# Shaping a nanobody interface against a WYL domain-containing protein

The starting design is a nanobody that wraps its three CDR loops and part of its framework around a loop of its target, a WYL domain-containing protein from Clostridium. All structures and binding outcomes here are computed, not measured.

Target sequence: MNKEFVQAVHEKKLILLKFHSNEKGIITRTCVPFDFGPSKIYKDGQNRYHFYDLDSPSNNHNLSILPTQIINIEVLSKSFEPSDFVTWSKINWFLKRDWGKYS

Starting nanobody: QVQLVESGGGLVQAGGSLRLSCGASGTINDNTFLGWYRQASGKQRELVASIYEDDIINYADSVKGRFTISRDNAKNTVYLQMNSLKPEDTAVYYCKARNLASRGGPAYWGQGTQVTVSS

Here is the predicted structure of the unmutated complex.
């Protein structure tokens, strides 16, 4: 598991994600790191990194990529509040964290 | 609510420069995530540059080194300085604002300004 991703989840830090996009080639996005585990959309059982993409040009902020798609993760100095991004009531994280009531 | 209005677009020769401005009717502060996006005819909207606070800045690879995003919170304005323009930069340019302190709150988009770069 990527060390920068895990650090950013535990420290609640924004990240700069450079990756191979299936549709757009190599791109960079400012993200909130969410989780590492199987995707509900890609029904292949493979673990993916899940992000909230702040830079998304659309209303779809969900970004889920395979480990092989990551080129670089940079942990940024700015923190995020889980309450700003976790908008659902039933929370089942694969990666354990202390996000208070959003754990 | 925030209304965004872009200005500064126009026709320019390749190699030239333009400065886009995006004025906001509401308050822009340190919690406001701002960005410039563009949409060429027949293409999907794409990120050009984003800025959060003064020091969290992301550029698309295609504009890095040529474009500079900046903000002036006192004037409720975000800017895009575009240098060394190429015909491939031809698009409608939109600004976006989102207050990150708003749980699930919307992004606000401007109506766009046309930039046309002739060869």

Numbering is sequential along each chain, not by an antibody scheme, and residues are the binder's unless marked as the target's. F33, Y37, L47, S50 and N58 surround target D55, while K96 hydrogen-bonds to the backbone on either side. CDR2 also reaches target K78, and CDR3 extends to target S83.

## Candidate 1

R103N shortens an arginine that hydrogen-bonds to the backbone of target S83 and V86. The variant shows essentially unchanged predicted binding, so the start remains the baseline. N103 and S102 form backbone hydrogen bonds to target D84, perhaps offsetting the loss.

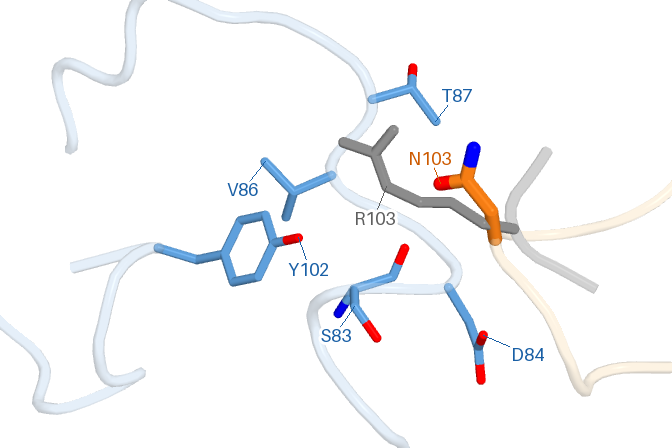
R103N, with the old side chain gray, the new one orange, and target residues including S83, D84 and V86 blue. These views use one predicted model apiece and draw its polar contacts as dashes; a bond that most other predictions lack is treated as absent in the text.

## Candidate 2

N58W replaces an asparagine that rests against target L16 and T28 and hydrogen-bonds to target D55 and the T28 backbone. Predicted affinity is far lower than the baseline's. No reliable pose emerges; tryptophan is probably too bulky and cannot reproduce the amide's bridging bonds.

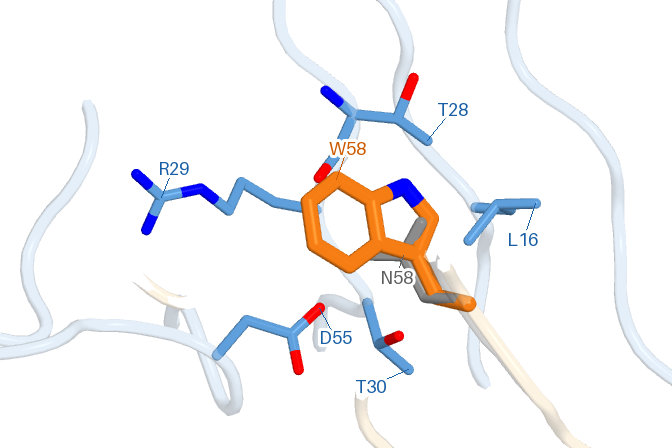
N58W laid onto the baseline pose, near target L16, T28 and D55.

## Candidate 3

The binder is altered by N58Y+L100G, changing that same asparagine and a leucine touching target L54. Its predicted grip loosens greatly. The binder cannot be placed with confidence, and this pair alone cannot show which mutation is responsible.

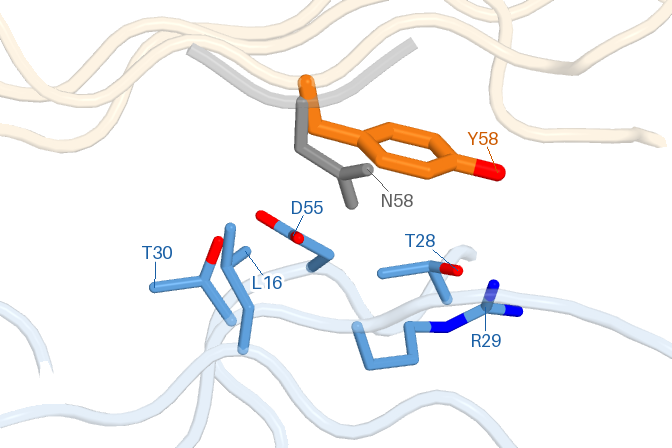
N58Y near target L16, T28 and D55.

## Candidate 4

N58Y alone replaces the bridge between target T28 and D55. The variant shows far poorer predicted binding. The pose is again uncertain, so tyrosine suffices without L100G, plausibly by crowding the site.

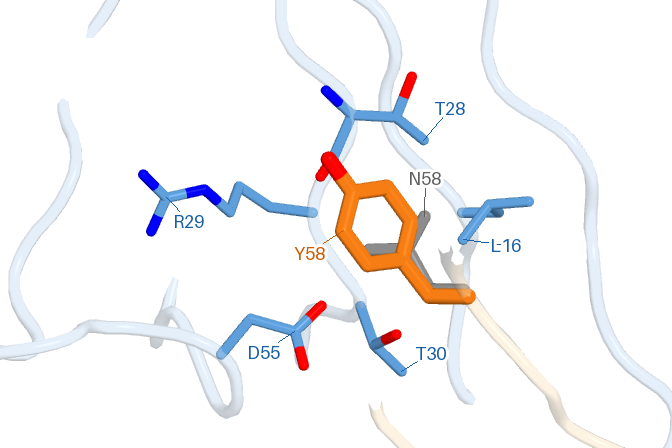
N58Y laid onto the baseline pose, beside target T28, T30 and D55.

## Candidate 5

S102A removes the hydroxyl from a serine that grazes target D84. Predicted affinity is higher, and this becomes the baseline. A102 makes no lasting target contact, so contacts do not explain the gain.

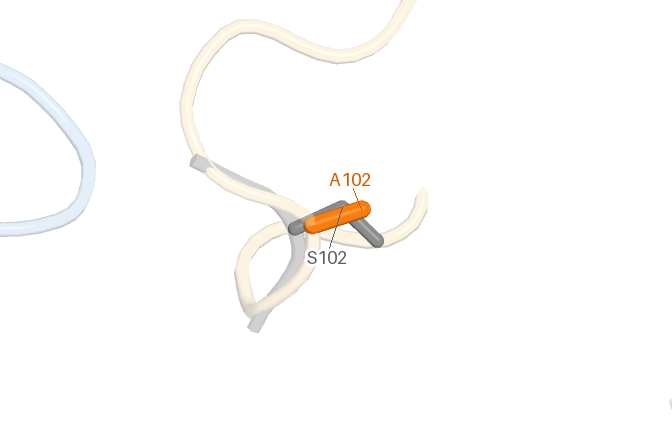
S102A, with no target residue close enough to draw.

## Candidate 6

N58F+R103S+G104S alters the bridging asparagine, the arginine bonded to target S83, and a glycine skimming target D84 and T87. The modelled grip becomes much looser. No dependable pose is found. The mutations are not separated, but the result matches the other aromatic replacements of N58.

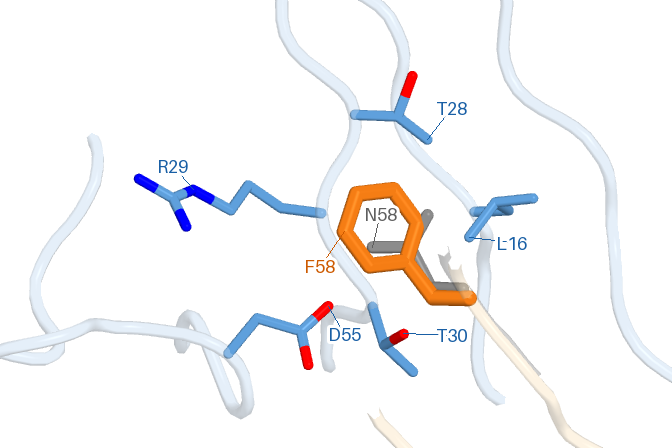
N58F laid onto the baseline pose, near target L16, T28 and D55.

## Candidate 7

A101S adds a hydroxyl to a residue in marginal contact with target D84. The variant shows poorer predicted binding. S101 only brushes target S83 and D84, while binder Y52 loses its packing against target K78, suggesting an indirect cost.

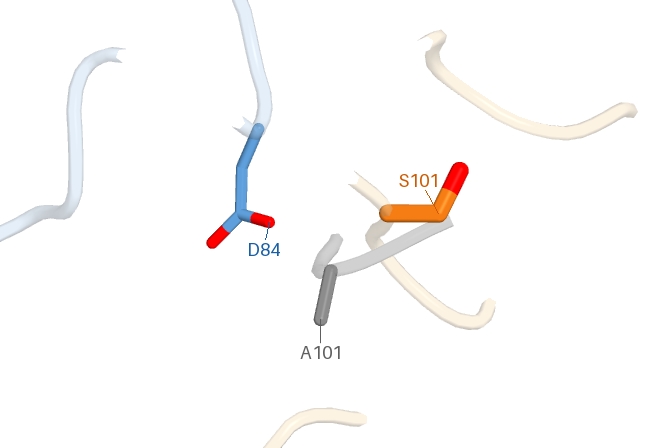
A101S near target D84, with the old binder laid onto the new pose.

## Candidate 8

F33Y+A101S+G105F changes a ring lying against target T30, L54 and D55, the alanine near target D84, and a glycine without a stable partner. Predicted affinity rises above the baseline's, and all three mutations carry forward.

Y33 adds hydrogen bonds to target T30 and D55. F105 settles against target V32, Y52, L54, D84 and F85, a largely hydrophobic patch suited to an aromatic ring. R103 gains a bond to the target T87 backbone. Since A101S was unfavorable alone, the two rings are the likelier contributors, though neither is isolated.

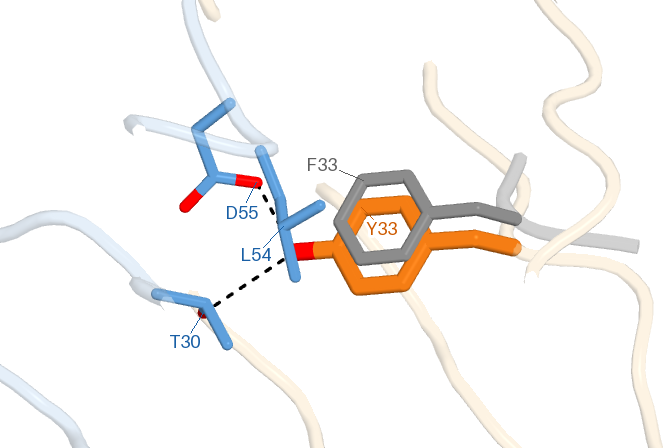
F33Y beside target T30, L54 and D55.

## Candidate 9

The binder is altered by R103K+G104Y, where R103 bonds to the backbone of target T87 and G104 to that of target D84. Its predicted grip loosens. Y104 keeps the backbone bond and leans on target T87, but K103 scarcely reaches target S83 and D84. Lysine may be a poor substitute for arginine's longer reach and broad guanidinium group.

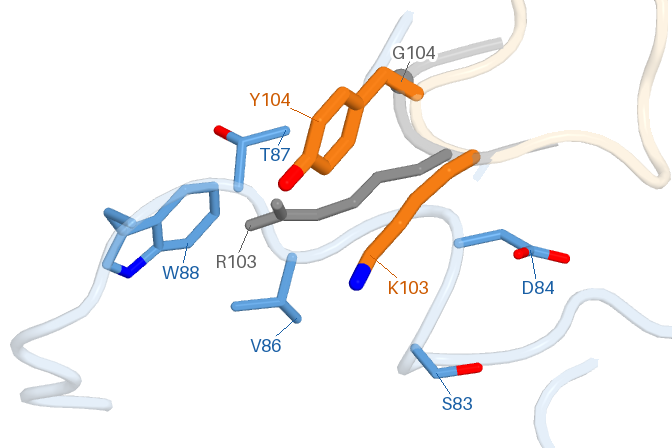
R103K+G104Y near target S83, D84 and T87.

## Candidate 10

Y33F+R98H+F105G removes the hydroxyl bonded to target T30 and D55, an arginine bonded to target Y52, and the ring on the hydrophobic patch. The variant shows far poorer predicted binding.

H98 lies against target Y52 and H61, but F33 makes no hydrogen bonds and G105 leaves the patch. R103 and G104 lose their bonds too, hinting that F105 helps position the loop.

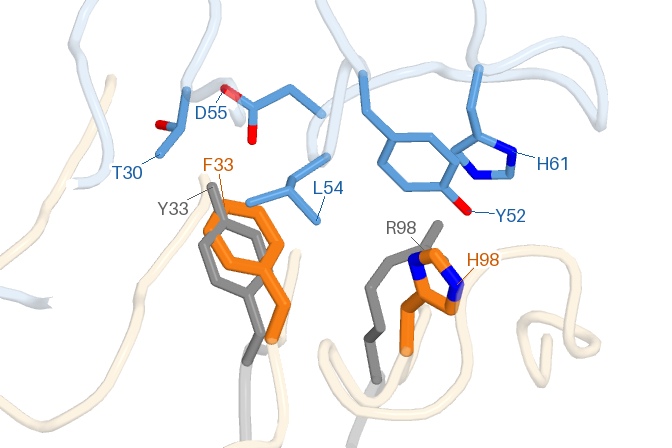
Y33F+R98H with target T30, Y52, D55 and H61.

## Candidate 11

E53I+R98I replaces two charged residues: E53 forms a salt bridge with target K78, and R98 hydrogen-bonds to target Y52. Predicted affinity is higher, making this the new baseline.

I53 only grazes target S77, while I98 meets target L54. The D30 backbone now bonds to target K78, and Y33 trades target T30 for the target L54 backbone. Nonpolar packing at 98 may help, and an exposed salt bridge is often worth little, but the credit cannot be divided.

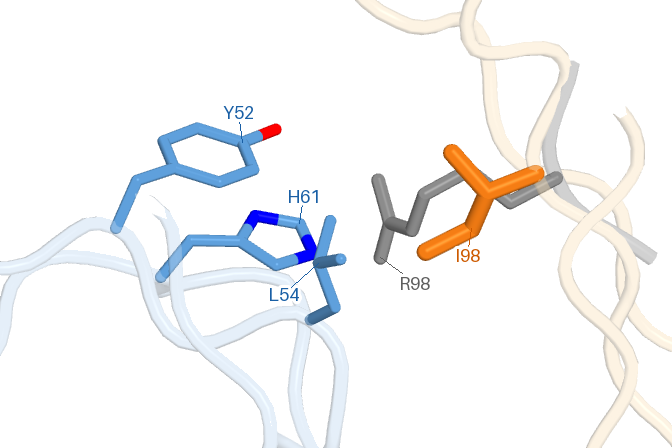
R98I beside target Y52, L54 and H61.

## Candidate 12

Y52F+I56P+L100Q alters three packing residues: binder Y52 against target L14 and K78, I56 against target L76, and L100 against target L14 and L54. The predicted grip weakens.

F52 and P56 keep their partners, but Q100 exchanges both leucines for a bond to the target S79 backbone, and D30 loses its bond. The lost hydrophobic contact is one plausible cause.

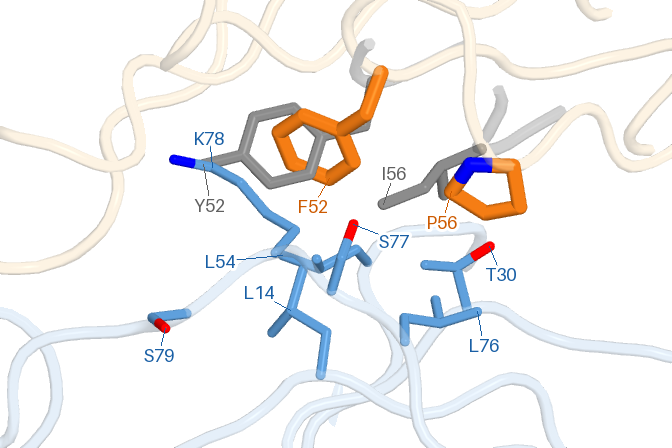
Y52F+I56P near target L14, L76 and K78.

## Candidate 13

S50D+G104P changes a serine bonded to target D55 and the glycine bonded to the target D84 backbone. The variant shows far poorer predicted binding, with no trustworthy pose. Either mutation could be responsible: aspartate brings like charges together, and proline restricts the backbone and removes its NH.

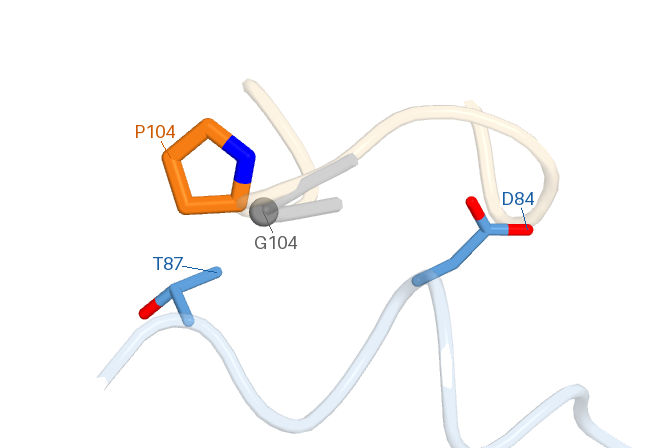
G104P laid onto the baseline pose, near target D84 and T87.

## Candidate 14

D30H+F105N replaces an aspartate whose backbone bonds to target K78 and the ring covering target Y52, D84 and F85. Predicted affinity falls far below the baseline's.

N105 bonds to the target D84 backbone but no longer covers the aromatic patch. H30, N31 and binder Y52 all lose contacts with target K78. Both sites may contribute to the drop.

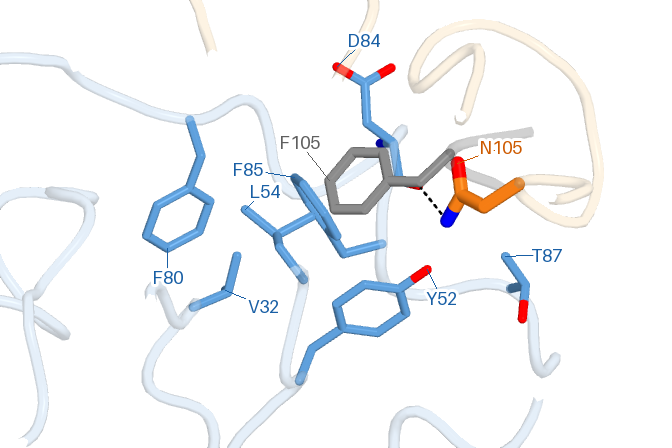
F105N among target Y52, L54, D84 and F85.

## Candidate 15

The binder is altered by Y52F+I53Y+L100Y. Beforehand, binder Y52 touches target L14 and K78, I53 brushes target S77, and L100 spans target L14 and L54. The modelled grip slackens.

F52 retains its contacts and Y53 finds no steady partner. Y100 reaches target L14, K78, S79 and F80 but leaves target L54, so where this residue packs may matter more than how widely.

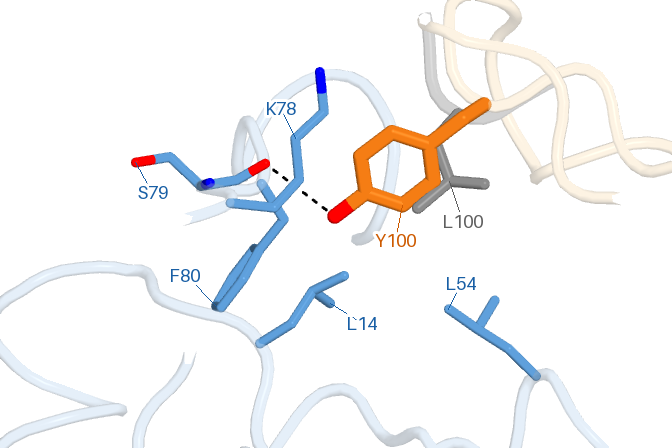
L100Y with target L14, L54, K78, S79 and F80.

## Candidate 16

Y33F+I98R+F105G reverts the tyrosine bonded to target L54 and D55, the isoleucine against target L54, and the ring on the aromatic patch. The variant shows much poorer predicted binding. R98 bonds to target Y52 and H61, apparently too little to replace the lost Y33 bonds and the packing of I98 and F105.

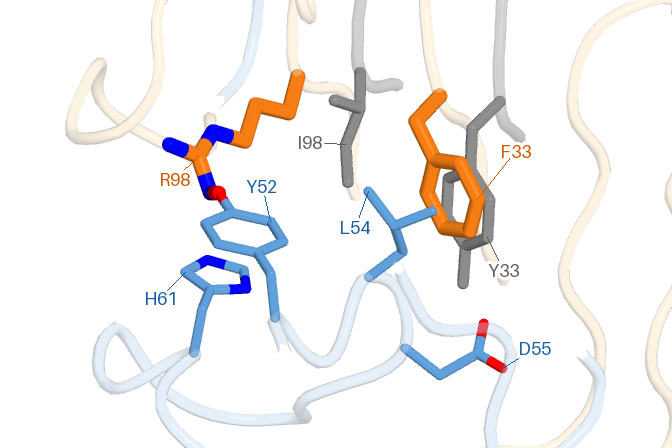
Y33F+I98R near target Y52, L54, D55 and H61.

## Candidate 17

S50A+L100P removes a hydroxyl bonded to target D55 and the leucine spanning target L14 and L54. Predicted affinity is lower than the baseline's. A50 hardly meets target D55, and P100 merely skims target D84. Either loss could outweigh the extra packing gained by I53 and F105.

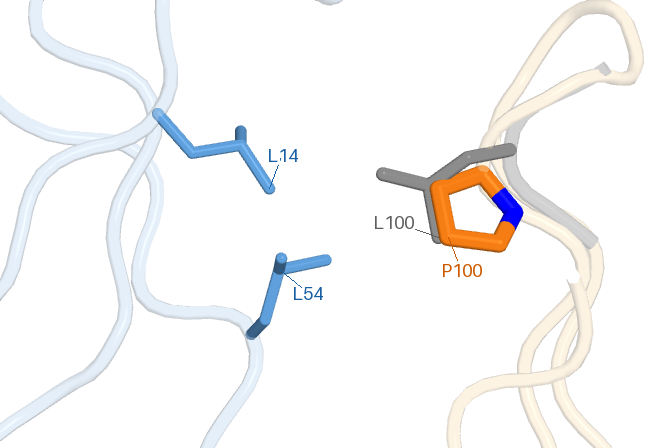
L100P beside target L14 and L54.

## Candidate 18

D30N neutralizes the aspartate whose backbone bonds to target K78. The predicted grip stays about the same, and the baseline is retained. N30 keeps the bond, consistent with a contact that needs no side-chain charge.

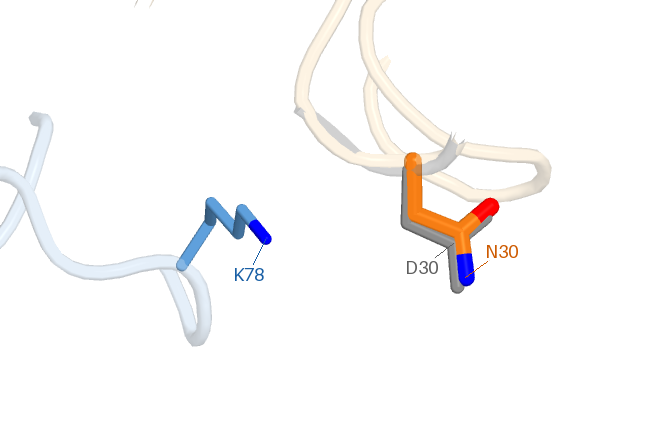
D30N beside target K78.

## What the target wants from a binder

The best design is candidate 11, carrying F33Y+E53I+R98I+A101S+S102A+G105F, and it is predicted to bind far better than the start.

Final nanobody: QVQLVESGGGLVQAGGSLRLSCGASGTINDNTYLGWYRQASGKQRELVASIYIDDIINYADSVKGRFTISRDNAKNTVYLQMNSLKPEDTAVYYCKAINLSARGFPAYWGQGTQVTVSS

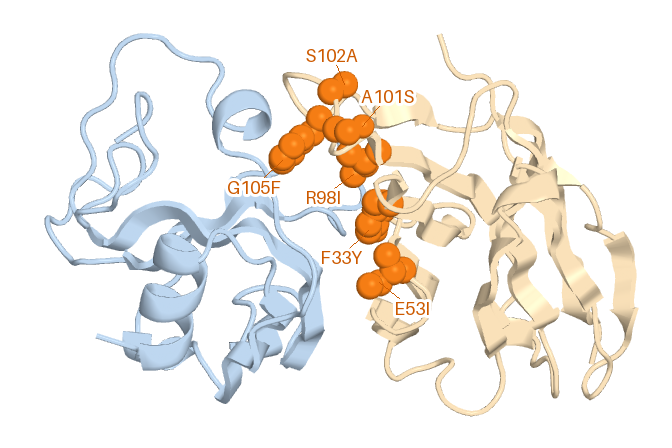
The final complex, target pale blue and binder pale orange, with side chains that differ from the start as orange spheres.

The predictions favor neutral hydrogen-bonding side chains around target D55: Y33, Y37, S50 and a compact N58, with K96 holding the neighboring backbone. Beside this polar center they favor hydrophobic cover, with I98 and L100 on target L54 and F105 on target Y52 and F85. At the edges, the favored design keeps N31 and binder Y52 against target K78, and R103 and G104 along target S83 to T87. Alanine is preferred to serine at 102, for no evident contact reason.

The clearest thing to avoid is an aromatic residue at 58. The predictions also disfavor designs that strip the ring from 105, draw 100 away from target L54, or pair an acid at 50 with proline at 104, although these lessons rest on combined mutations. Where hydrophobic packing at 100 or 105 is traded for a new hydrogen bond, predicted binding falls.